# Reading the interface of a PyrR minibinder, mutant by mutant

The surface this binder covers on the bifunctional protein PyrR is made of a helix, a short strand and a long loop. It mixes hydrophobic side chains with charged ones, including several arginines. The binder is a 64-residue miniprotein with three helices. All structures and binding effects here come from computation, and only experiments could confirm them.

Target sequence: MKTILNGKQLSITIDRLCHQLIENHLQFEQTVLIGLQPRGIFLSDRIYNTLRKLLPDAKIQYGKLDITFYRDDFNKGKGLHVPNETSIEFSIENKKVILIDDVLYTGRTIRSALDAMLDFGRPASVELLTLIDRRFSRQLPIQPDYTGRTIDAFISQKVKVLWEERDGKDEVILVD

Starting binder: MSAASKILMVVWQMWKEAAREVDEVEAIEDPKERRKEIKKVFKRFLKKQGLGDDPDFRKFLEEF

Predicted complex (target, then binder):
């Protein structure tokens, strides 16, 4: 087991990601945030709350997207599929969308997310934000716009992102 | 629009227009062969879209 980011490093990394977003989107007038269920929303909640503090006058639209019914393994009967709540109460039509997830691995989650979000409009553009990029494990030709940390891990290793509100501490670990 | 966002938007279009071809590649068991094949599919799609010589896509493919 190896610590990739401790709690302080994670907090600093999230602050950096927020400033990168502000640099490109300013007051978020044409930009919306969408966090991916089930685990990406812990990151997107932190980002959203930080952005509200940094930009108290901005009206930032933020939603959460469940992709259970758009996953390619949904009908295969493997594992328990527990749907989460989608909460997007705004149109994404012609908006800049920031998709937020905690780990970018093969890219399959992103494909499902893009399909799912069409129920809410056709965006002008989509940017990806990930805390951890496992870039060499990618099976689809995509890359994030914003990355917390890039790691090169053996295929047998797993990245776990721990959150205070779920796991009792903020930490990113690599597990064999 | 950033290079990464341009790439994602074109890949999204490819997923819609060439879904069967992409799904066949995703069924390949060997990750190295799968990655090689999806790269070929994406290159063909870029050419079809008139983007085969775009420097952002060329740089991405070299690094992919």
């Amino acid at each position: 087991m190896k610590t990739i980011l401790n709690g302080k490093q994670l907090s600093i990394t999230i602050d950096r990601l927020c400033h990168q977003l502000i640099e490109n989107h300013l007051q978020f007038e044409q930009t919306v945030l969408i966090g991916l269920q089930p685990r990406g929303i812990f990151l997107s909640d932190r980002i959203y709350n930080t952005l509200r503090k940094l930009l108290p006058d901005a009206k930032i639209q933020y939603g959460k997207l469940d992709i259970t019914f758009y996953r390619d393994d949904f009908n295969k009967g493997k594992g328990l599929h527990v749907p989460n709540e989608t909460s997007i109460e705004f149109s994404i039509e012609n908006k800049k969308v920031i998709l937020i997830d905690d780990v970018l691995y093969t890219g399959r989650t992103i494909r499902s997310a893009l399909d799912a979000m069409l129920d809410f409009g056709r965006p002008a553009s989509v940017e990806l934000l990930t805390l951890i990029d496992r870039r060499f494990s990618r099976q689809l030709p995509i890359q994030p716009d914003y990355t917390g940390r890039t790691i090169d891990a053996f295929i047998s290793q797993k990245v776990k992102v721990l959150w205070e509100e779920r796991d009792g501490k903020d930490e990113v670990i690599l597990v064999d | 629009m950033s290079a990464a966002s341009k790439i994602l938007m074109v890949v999204w279009q490819m997923w819609k227009e060439a879904a069967r071809e992409v799904d066949e590649v995703e069924a390949i068991e060997d990750p190295k062969e799968r990655r090689k094949e999806i790269k070929k599919v994406f290159k063909r799609f870029l050419k079809k879209q008139g983007l085969g010589d775009d420097p952002d896509f060329r740089k991405f493919l070299e690094e992919f």

The target's helix runs through R108, R111 and L114, its strand covers S125 to L128, and its loop spans R138 to D145. Every residue mentioned with a number above 64 is the target's, and the rest are the binder's. Each mutant is built from and compared with the incumbent, the best design so far.

## 1. A4->S

A4, early in binder helix 1, rests against target Q143 and D145. With A4->S, predicted binding stays about where it was. Serine keeps that packing and adds hydrogen bonds to Q143 and the P144 backbone. Such bonds may only replace ones made with water. The starting design remains the incumbent.

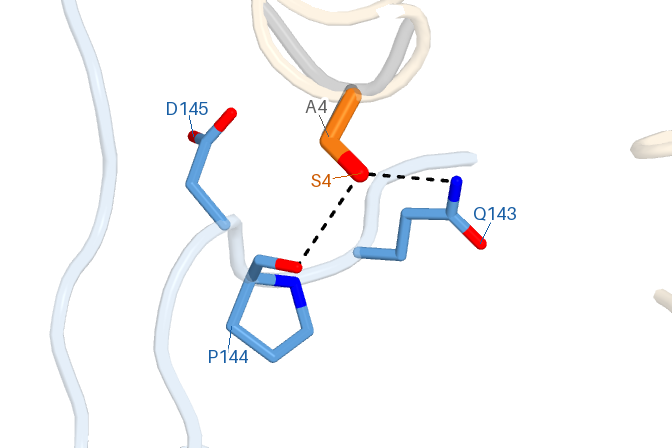
A4->S beside target Q143, P144 and D145, with the old side chain gray, the new one orange and target residues blue. The close-ups each come from a single predicted structure, whose polar contacts are dashed; a bond that most other predictions lack is treated as absent in the text.

## 2. V11->L

V11 in helix 1 packs against P141 and I142 of the target loop. The leucine mutant is predicted to underperform the incumbent and is dropped. It touches the same residues, so the contacts explain little. Perhaps the compact valine already fills the available space.

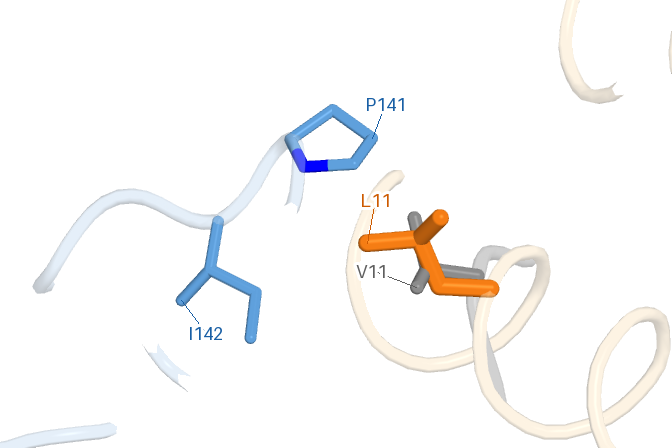
V11->L next to target P141 and I142.

## 3. A4->K and S5->A

In helix 1, A4 lies against target Q143 and D145, while S5 hydrogen-bonds to the V126 backbone. This pair versus the incumbent: far weaker in the prediction, so neither change stays. No reliable bound arrangement emerges. Lysine could crowd the loop, and alanine lacks serine's hydroxyl, but the two effects cannot be separated.

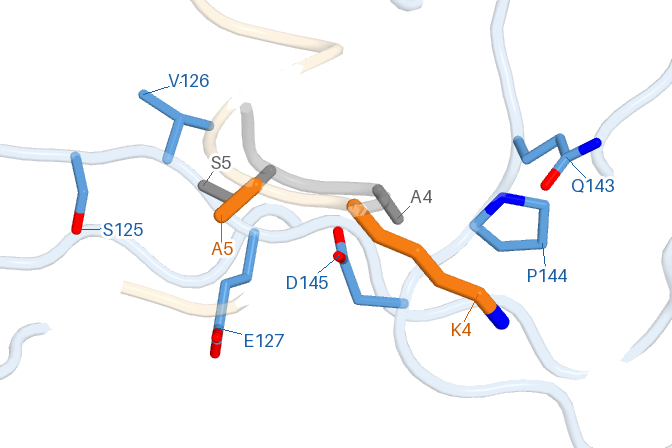
A4->K and S5->A with target S125 to E127 and Q143 to D145.

## 4. K16->R

K16 in helix 1 forms a salt bridge with target D115. K16->R yields a binder expected to grip about as firmly as the incumbent. The bridge disappears, the arginine sits near the similarly charged target R122, and binder W15 picks up I142. That bridge therefore seems dispensable. Lysine stays.

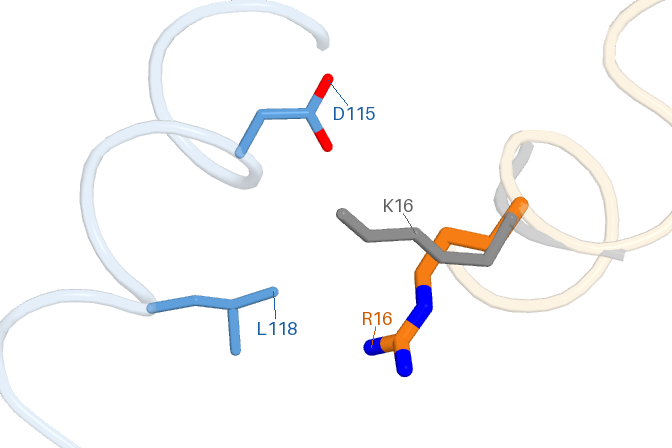
K16->R with target D115 and L118.

## 5. K16->Y and F60->Y

K16 pairs with target D115, and F60 in helix 3 covers P141, I142 and Q143. With both turned to tyrosine, modelled binding gets worse, and the pair is discarded. Y16 finds no lasting partner. Y60 hydrogen-bonds to the backbone of P141 and I142 but stops packing on I142. Burying a hydroxyl may be costly there, though Y16 could also be responsible.

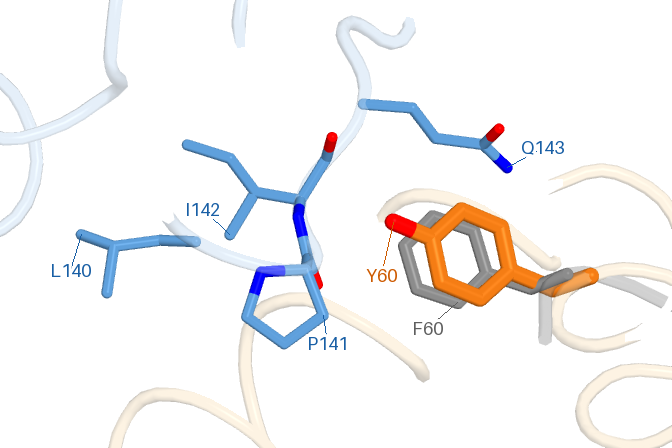
F60->Y against target L140 to Q143.

## 6. E26->P

E26, late in helix 1, salt-bridges to target R111, packs on L140 and makes a backbone hydrogen bond to R108. It also lies near the acidic D72. The proline mutant is predicted to fall far behind the incumbent and is not kept. Its placement on the target is uncertain. Proline has no amide hydrogen and restricts the backbone, so it plausibly distorts this end of the helix.

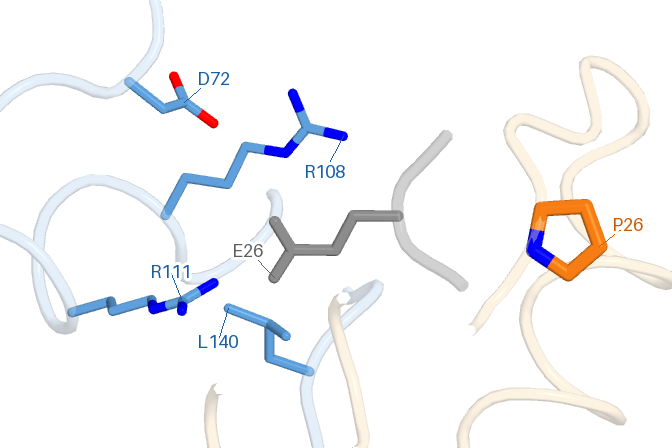
E26->P laid onto the earlier design's pose, with target D72, R108, R111 and L140.

## 7. S2->D and I38->F

S2, just before helix 1, hydrogen-bonds to target D145, and I38 in helix 2 only grazes Q139 and P141. Against the incumbent, the computed binding is far weaker, and both changes go. There is no dependable model of the complex. Aspartate might be repelled by D145, or the rigid ring might not fit at position 38.

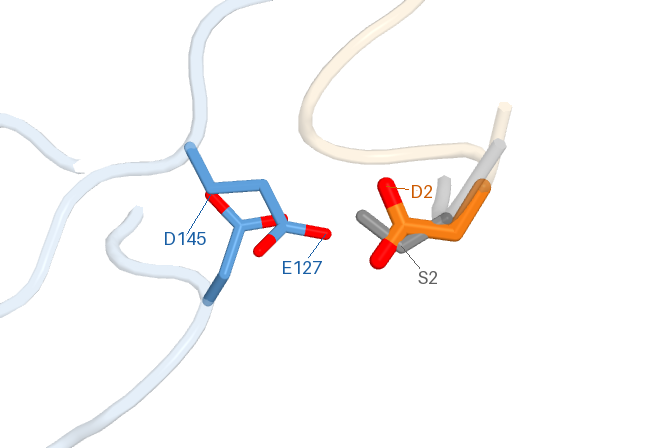
S2->D near target E127 and D145.

## 8. S5->N and F64->Y

S5 bonds to the target's V126 backbone, and the binder's terminal F64 packs on L140 and P141. These changes yield a binder predicted to hold on far less firmly, so the incumbent stands. N5 loses the V126 bond and has a backbone hydrogen bond to D145 instead. Y64 keeps P141 but loses L140, while W15 gains I142. Either loss could matter.

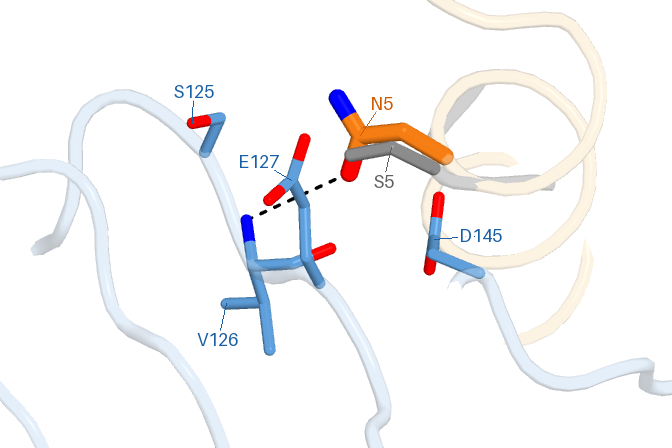
S5->N with target S125, V126, E127 and D145.

## 9. W15->F

W15, midway along helix 1, packs on target R111, L114 and L140. Here predicted binding improves, and W15->F becomes the incumbent. Phenylalanine keeps the same partners. Elsewhere, binder W12 gains V126, V22 gains R111 and I38 gains L140, although L8 loses L114. The smaller ring probably lets neighboring side chains settle closer to the target.

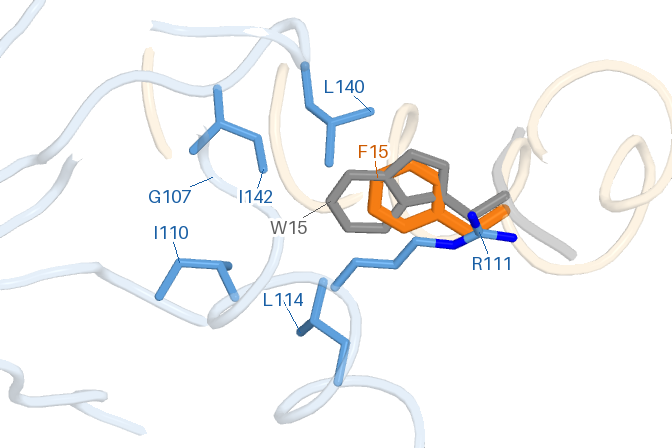
W15->F among target I110, R111, L114, L140 and I142.

## 10. V22->T

V22 in helix 1 now leans on target R111. The threonine mutant is expected to underperform the incumbent by a wide margin, so valine stays. No trustworthy pose is found. Threonine has nearly valine's shape but swaps a methyl for a hydroxyl, which suggests that this spot needs a nonpolar group, either for the interface or for the binder's own fold.

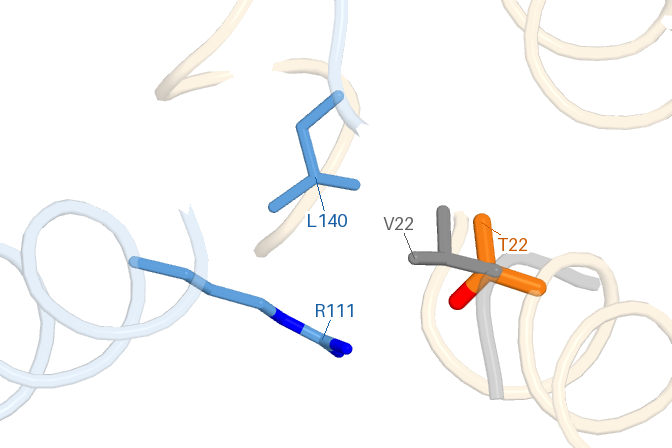
V22->T laid onto the earlier design's pose, near target R111 and L140.

## 11. D23->Y

D23 in helix 1 makes a salt bridge with target R111. D23->Y versus the incumbent: much weaker as modelled, and rejected. Tyrosine hardly reaches R111, and the W12–V126, F15–L114 and V22–R111 contacts vanish. New contacts from L8 to L114 and from R35 to R135 and F136 do not compensate. The salt bridge may hold R111 in place for the surrounding packing.

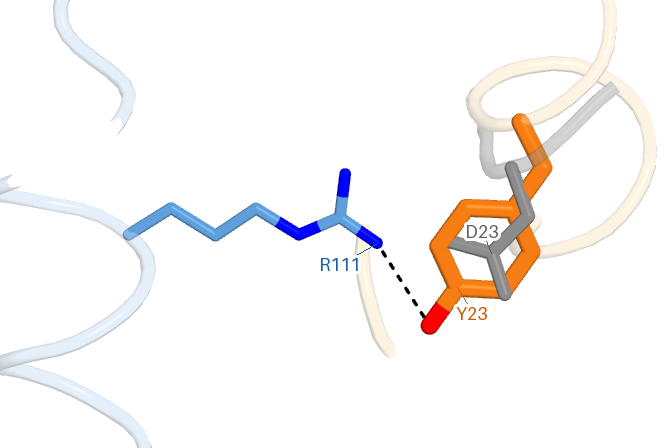
D23->Y beside target R111.

## 12. M9->R

M9 in helix 1 lies over target S125 and V126. M9->R yields a binder with about the same predicted grip, and the incumbent is retained. Arginine makes no consistent target contact, while S5 gains a hydrogen bond to D145. Methionine's packing seems to contribute little, unless that new bond offsets its loss.

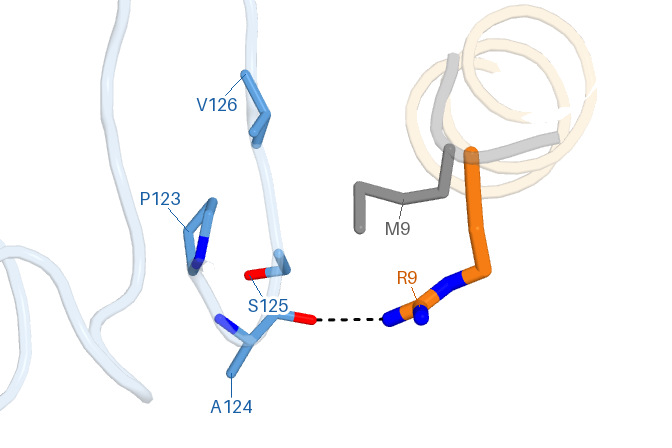
M9->R alongside target P123 to V126.

## 13. E26->L

In the incumbent, E26 salt-bridges to target R111 and sits close to D72. With leucine here, computed binding gets better, and the change is carried forward. L26 packs on R108, Q139 and L140 and makes a backbone hydrogen bond to R108. Binder R34 loses its hydrogen bond to Q139, along with its closeness to the positive R108.

The gain likely comes from added packing and less like-charge repulsion, with D23 still available to pair with R111. Unlike proline, leucine also suits a helical backbone.

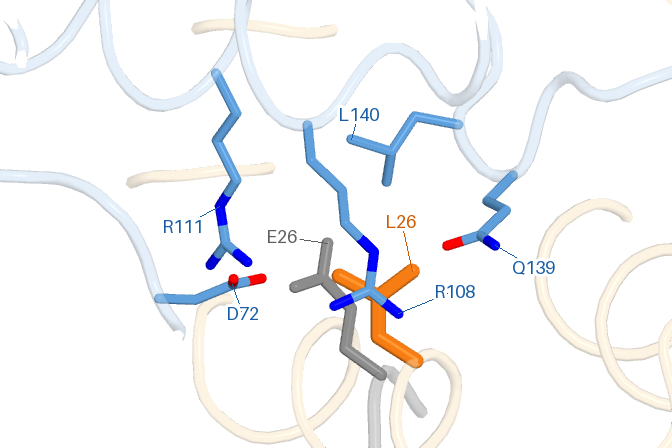
E26->L with target D72, R108, R111, Q139 and L140.

## 14. I7->A

I7 in helix 1 only brushes target P141 and Q143. The alanine mutant is predicted to do far worse than the incumbent and is set aside. A7 still skims P141, but M9 loses S125, M14 loses P141 and F15 loses L114, while L8 gains L114 and V11 gains I142. Such scattered shifts suggest that isoleucine helps position helix 1, despite its minimal target contact.

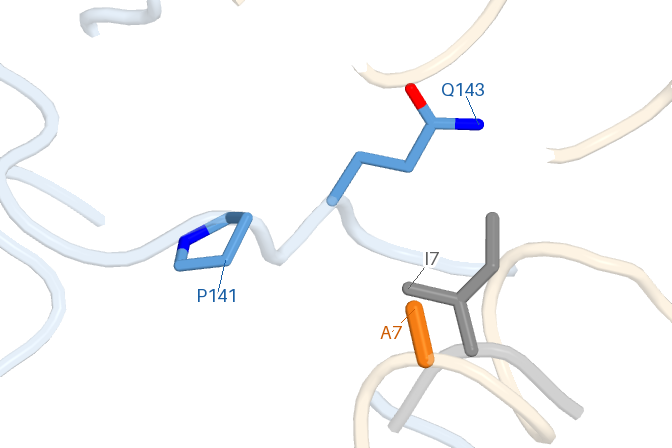
I7->A near target P141 and Q143.

## 15. F42->L

F42 in helix 2 packs on target P141. F42->L versus the incumbent: weaker by prediction, so phenylalanine remains. Leucine still touches P141, and I38 now does too, leaving no obvious gap in the contacts. Aromatic rings often stack well on proline, and leucine may be a poorer substitute for that flat face.

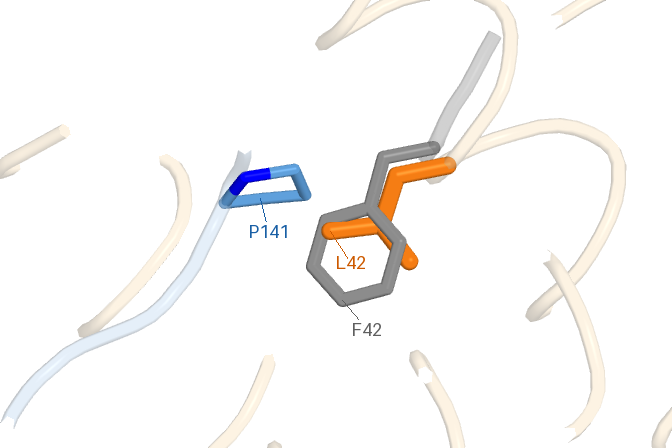
F42->L against target P141.

## 16. A19->G and I38->M

A19 in helix 1 has only marginal contact with target R111, and I38 in helix 2 packs on L140. Together the changes yield a binder expected to grip more firmly, which becomes the incumbent. G19 remains marginal, M38 reaches both L140 and P141, and F15 loses a contact with I142. Flexible methionine may follow the loop more closely, but neither change is tested alone, so the credit belongs to the pair.

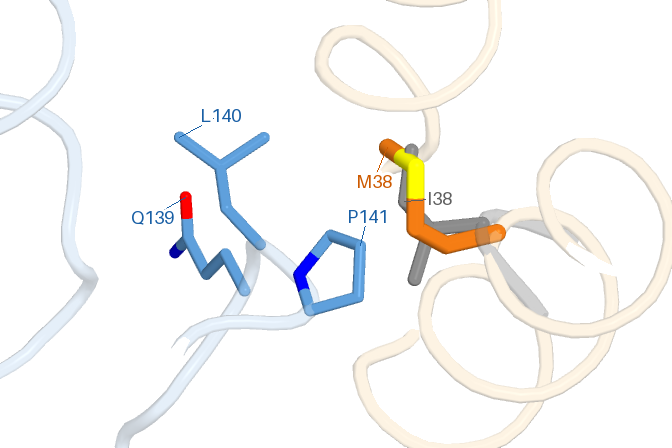
I38->M beside target Q139, L140 and P141.

## 17. L8->F and F15->L

In helix 1, L8 packs on target V126, L128 and I142, and F15 on R111, L114 and L140. When the two residue types are swapped, predicted binding gets far worse, and the swap is rejected. F8 keeps V126 but trades its other partners for I110 and L114. L15 retains only R111, and M9 loses V126. Where the bulk sits apparently matters, though either change could be the cause.

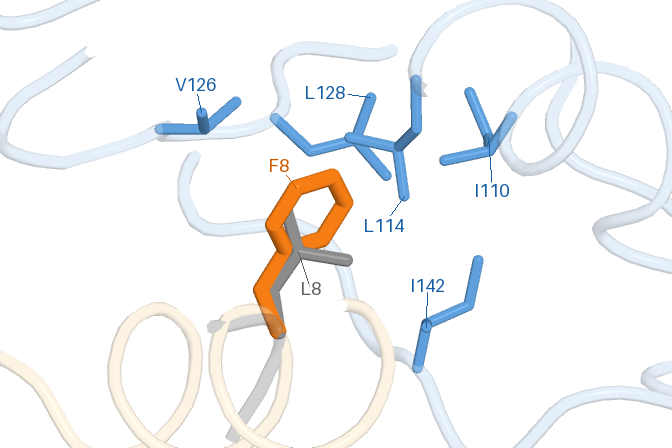
L8->F among target I110, L114, V126, L128 and I142.

## 18. S5->Q

S5 hydrogen-bonds to the target's V126 backbone and, through its own backbone, to D145. The glutamine mutant is computed to underperform the incumbent, so serine stays. Q5 keeps the D145 bond, bonds to S125 and packs on E127, but the V126 bond is gone and L8 loses L128. A short hydroxyl side chain seems to fit best, consistent with the earlier pairs containing alanine or asparagine here.

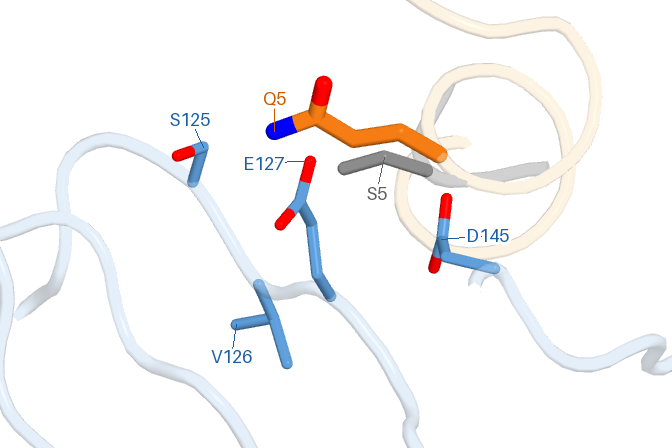
S5->Q with target S125, V126, E127 and D145.

## 19. L8->V

L8 sits against target V126, L128 and I142. L8->V versus the incumbent: roughly equivalent in predicted binding, so leucine is retained. Valine keeps these partners and also touches L114. The pocket seems to accept either aliphatic side chain.

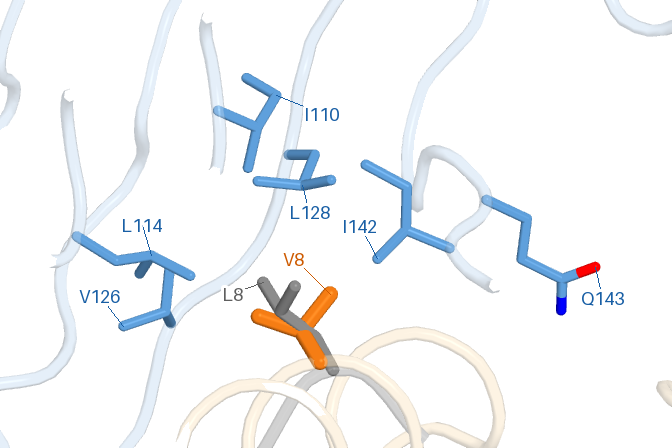
L8->V among target I110, L114, V126, L128, I142 and Q143.

## What this surface asks of a binder

The best design carries W15->F, A19->G, E26->L and I38->M, and is predicted to bind far better than the start, with a confidently modelled interface.

Final binder: MSAASKILMVVWQMFKEAGREVDEVLAIEDPKERRKEMKKVFKRFLKKQGLGDDPDFRKFLEEF

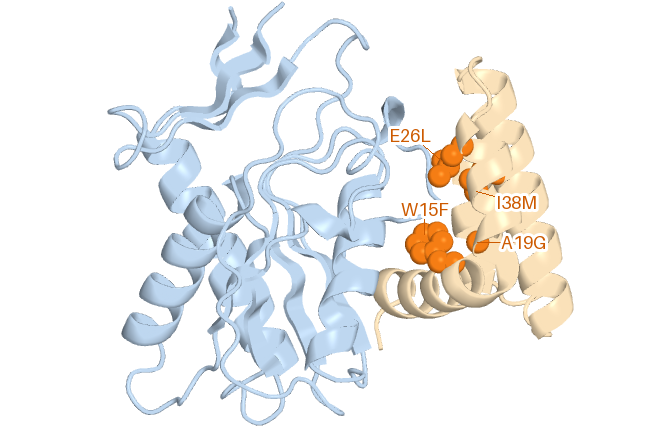
The final complex, with the target pale blue, the binder pale orange and side chains that differ from the start as orange spheres.

The predictions favor a closely fitted hydrophobic face on helix 1. That means leucine or valine at 8 against target V126, L128 and I142, valine at 11 against P141 and I142, and phenylalanine at 15 against R111, L114 and L140. W12 covers L114, M117 and L118, although it is never varied.

Around the target's L140 and P141, the favored design has leucine at 26, aromatic F42, F60 and F64, and methionine at 38, which is supported only together with G19. The polar contacts that appear worth keeping are S5 to the V126 backbone and D23 to R111. Positions 4, 9 and 16 each tolerate a substitution without a predicted gain.

The predictions argue against proline at 26, a hydroxyl at 22, extra length at 5 or 11, leucine at 42 and tyrosine at 23. They also warn against trimming I7, which seems to support the interface while hardly touching the target.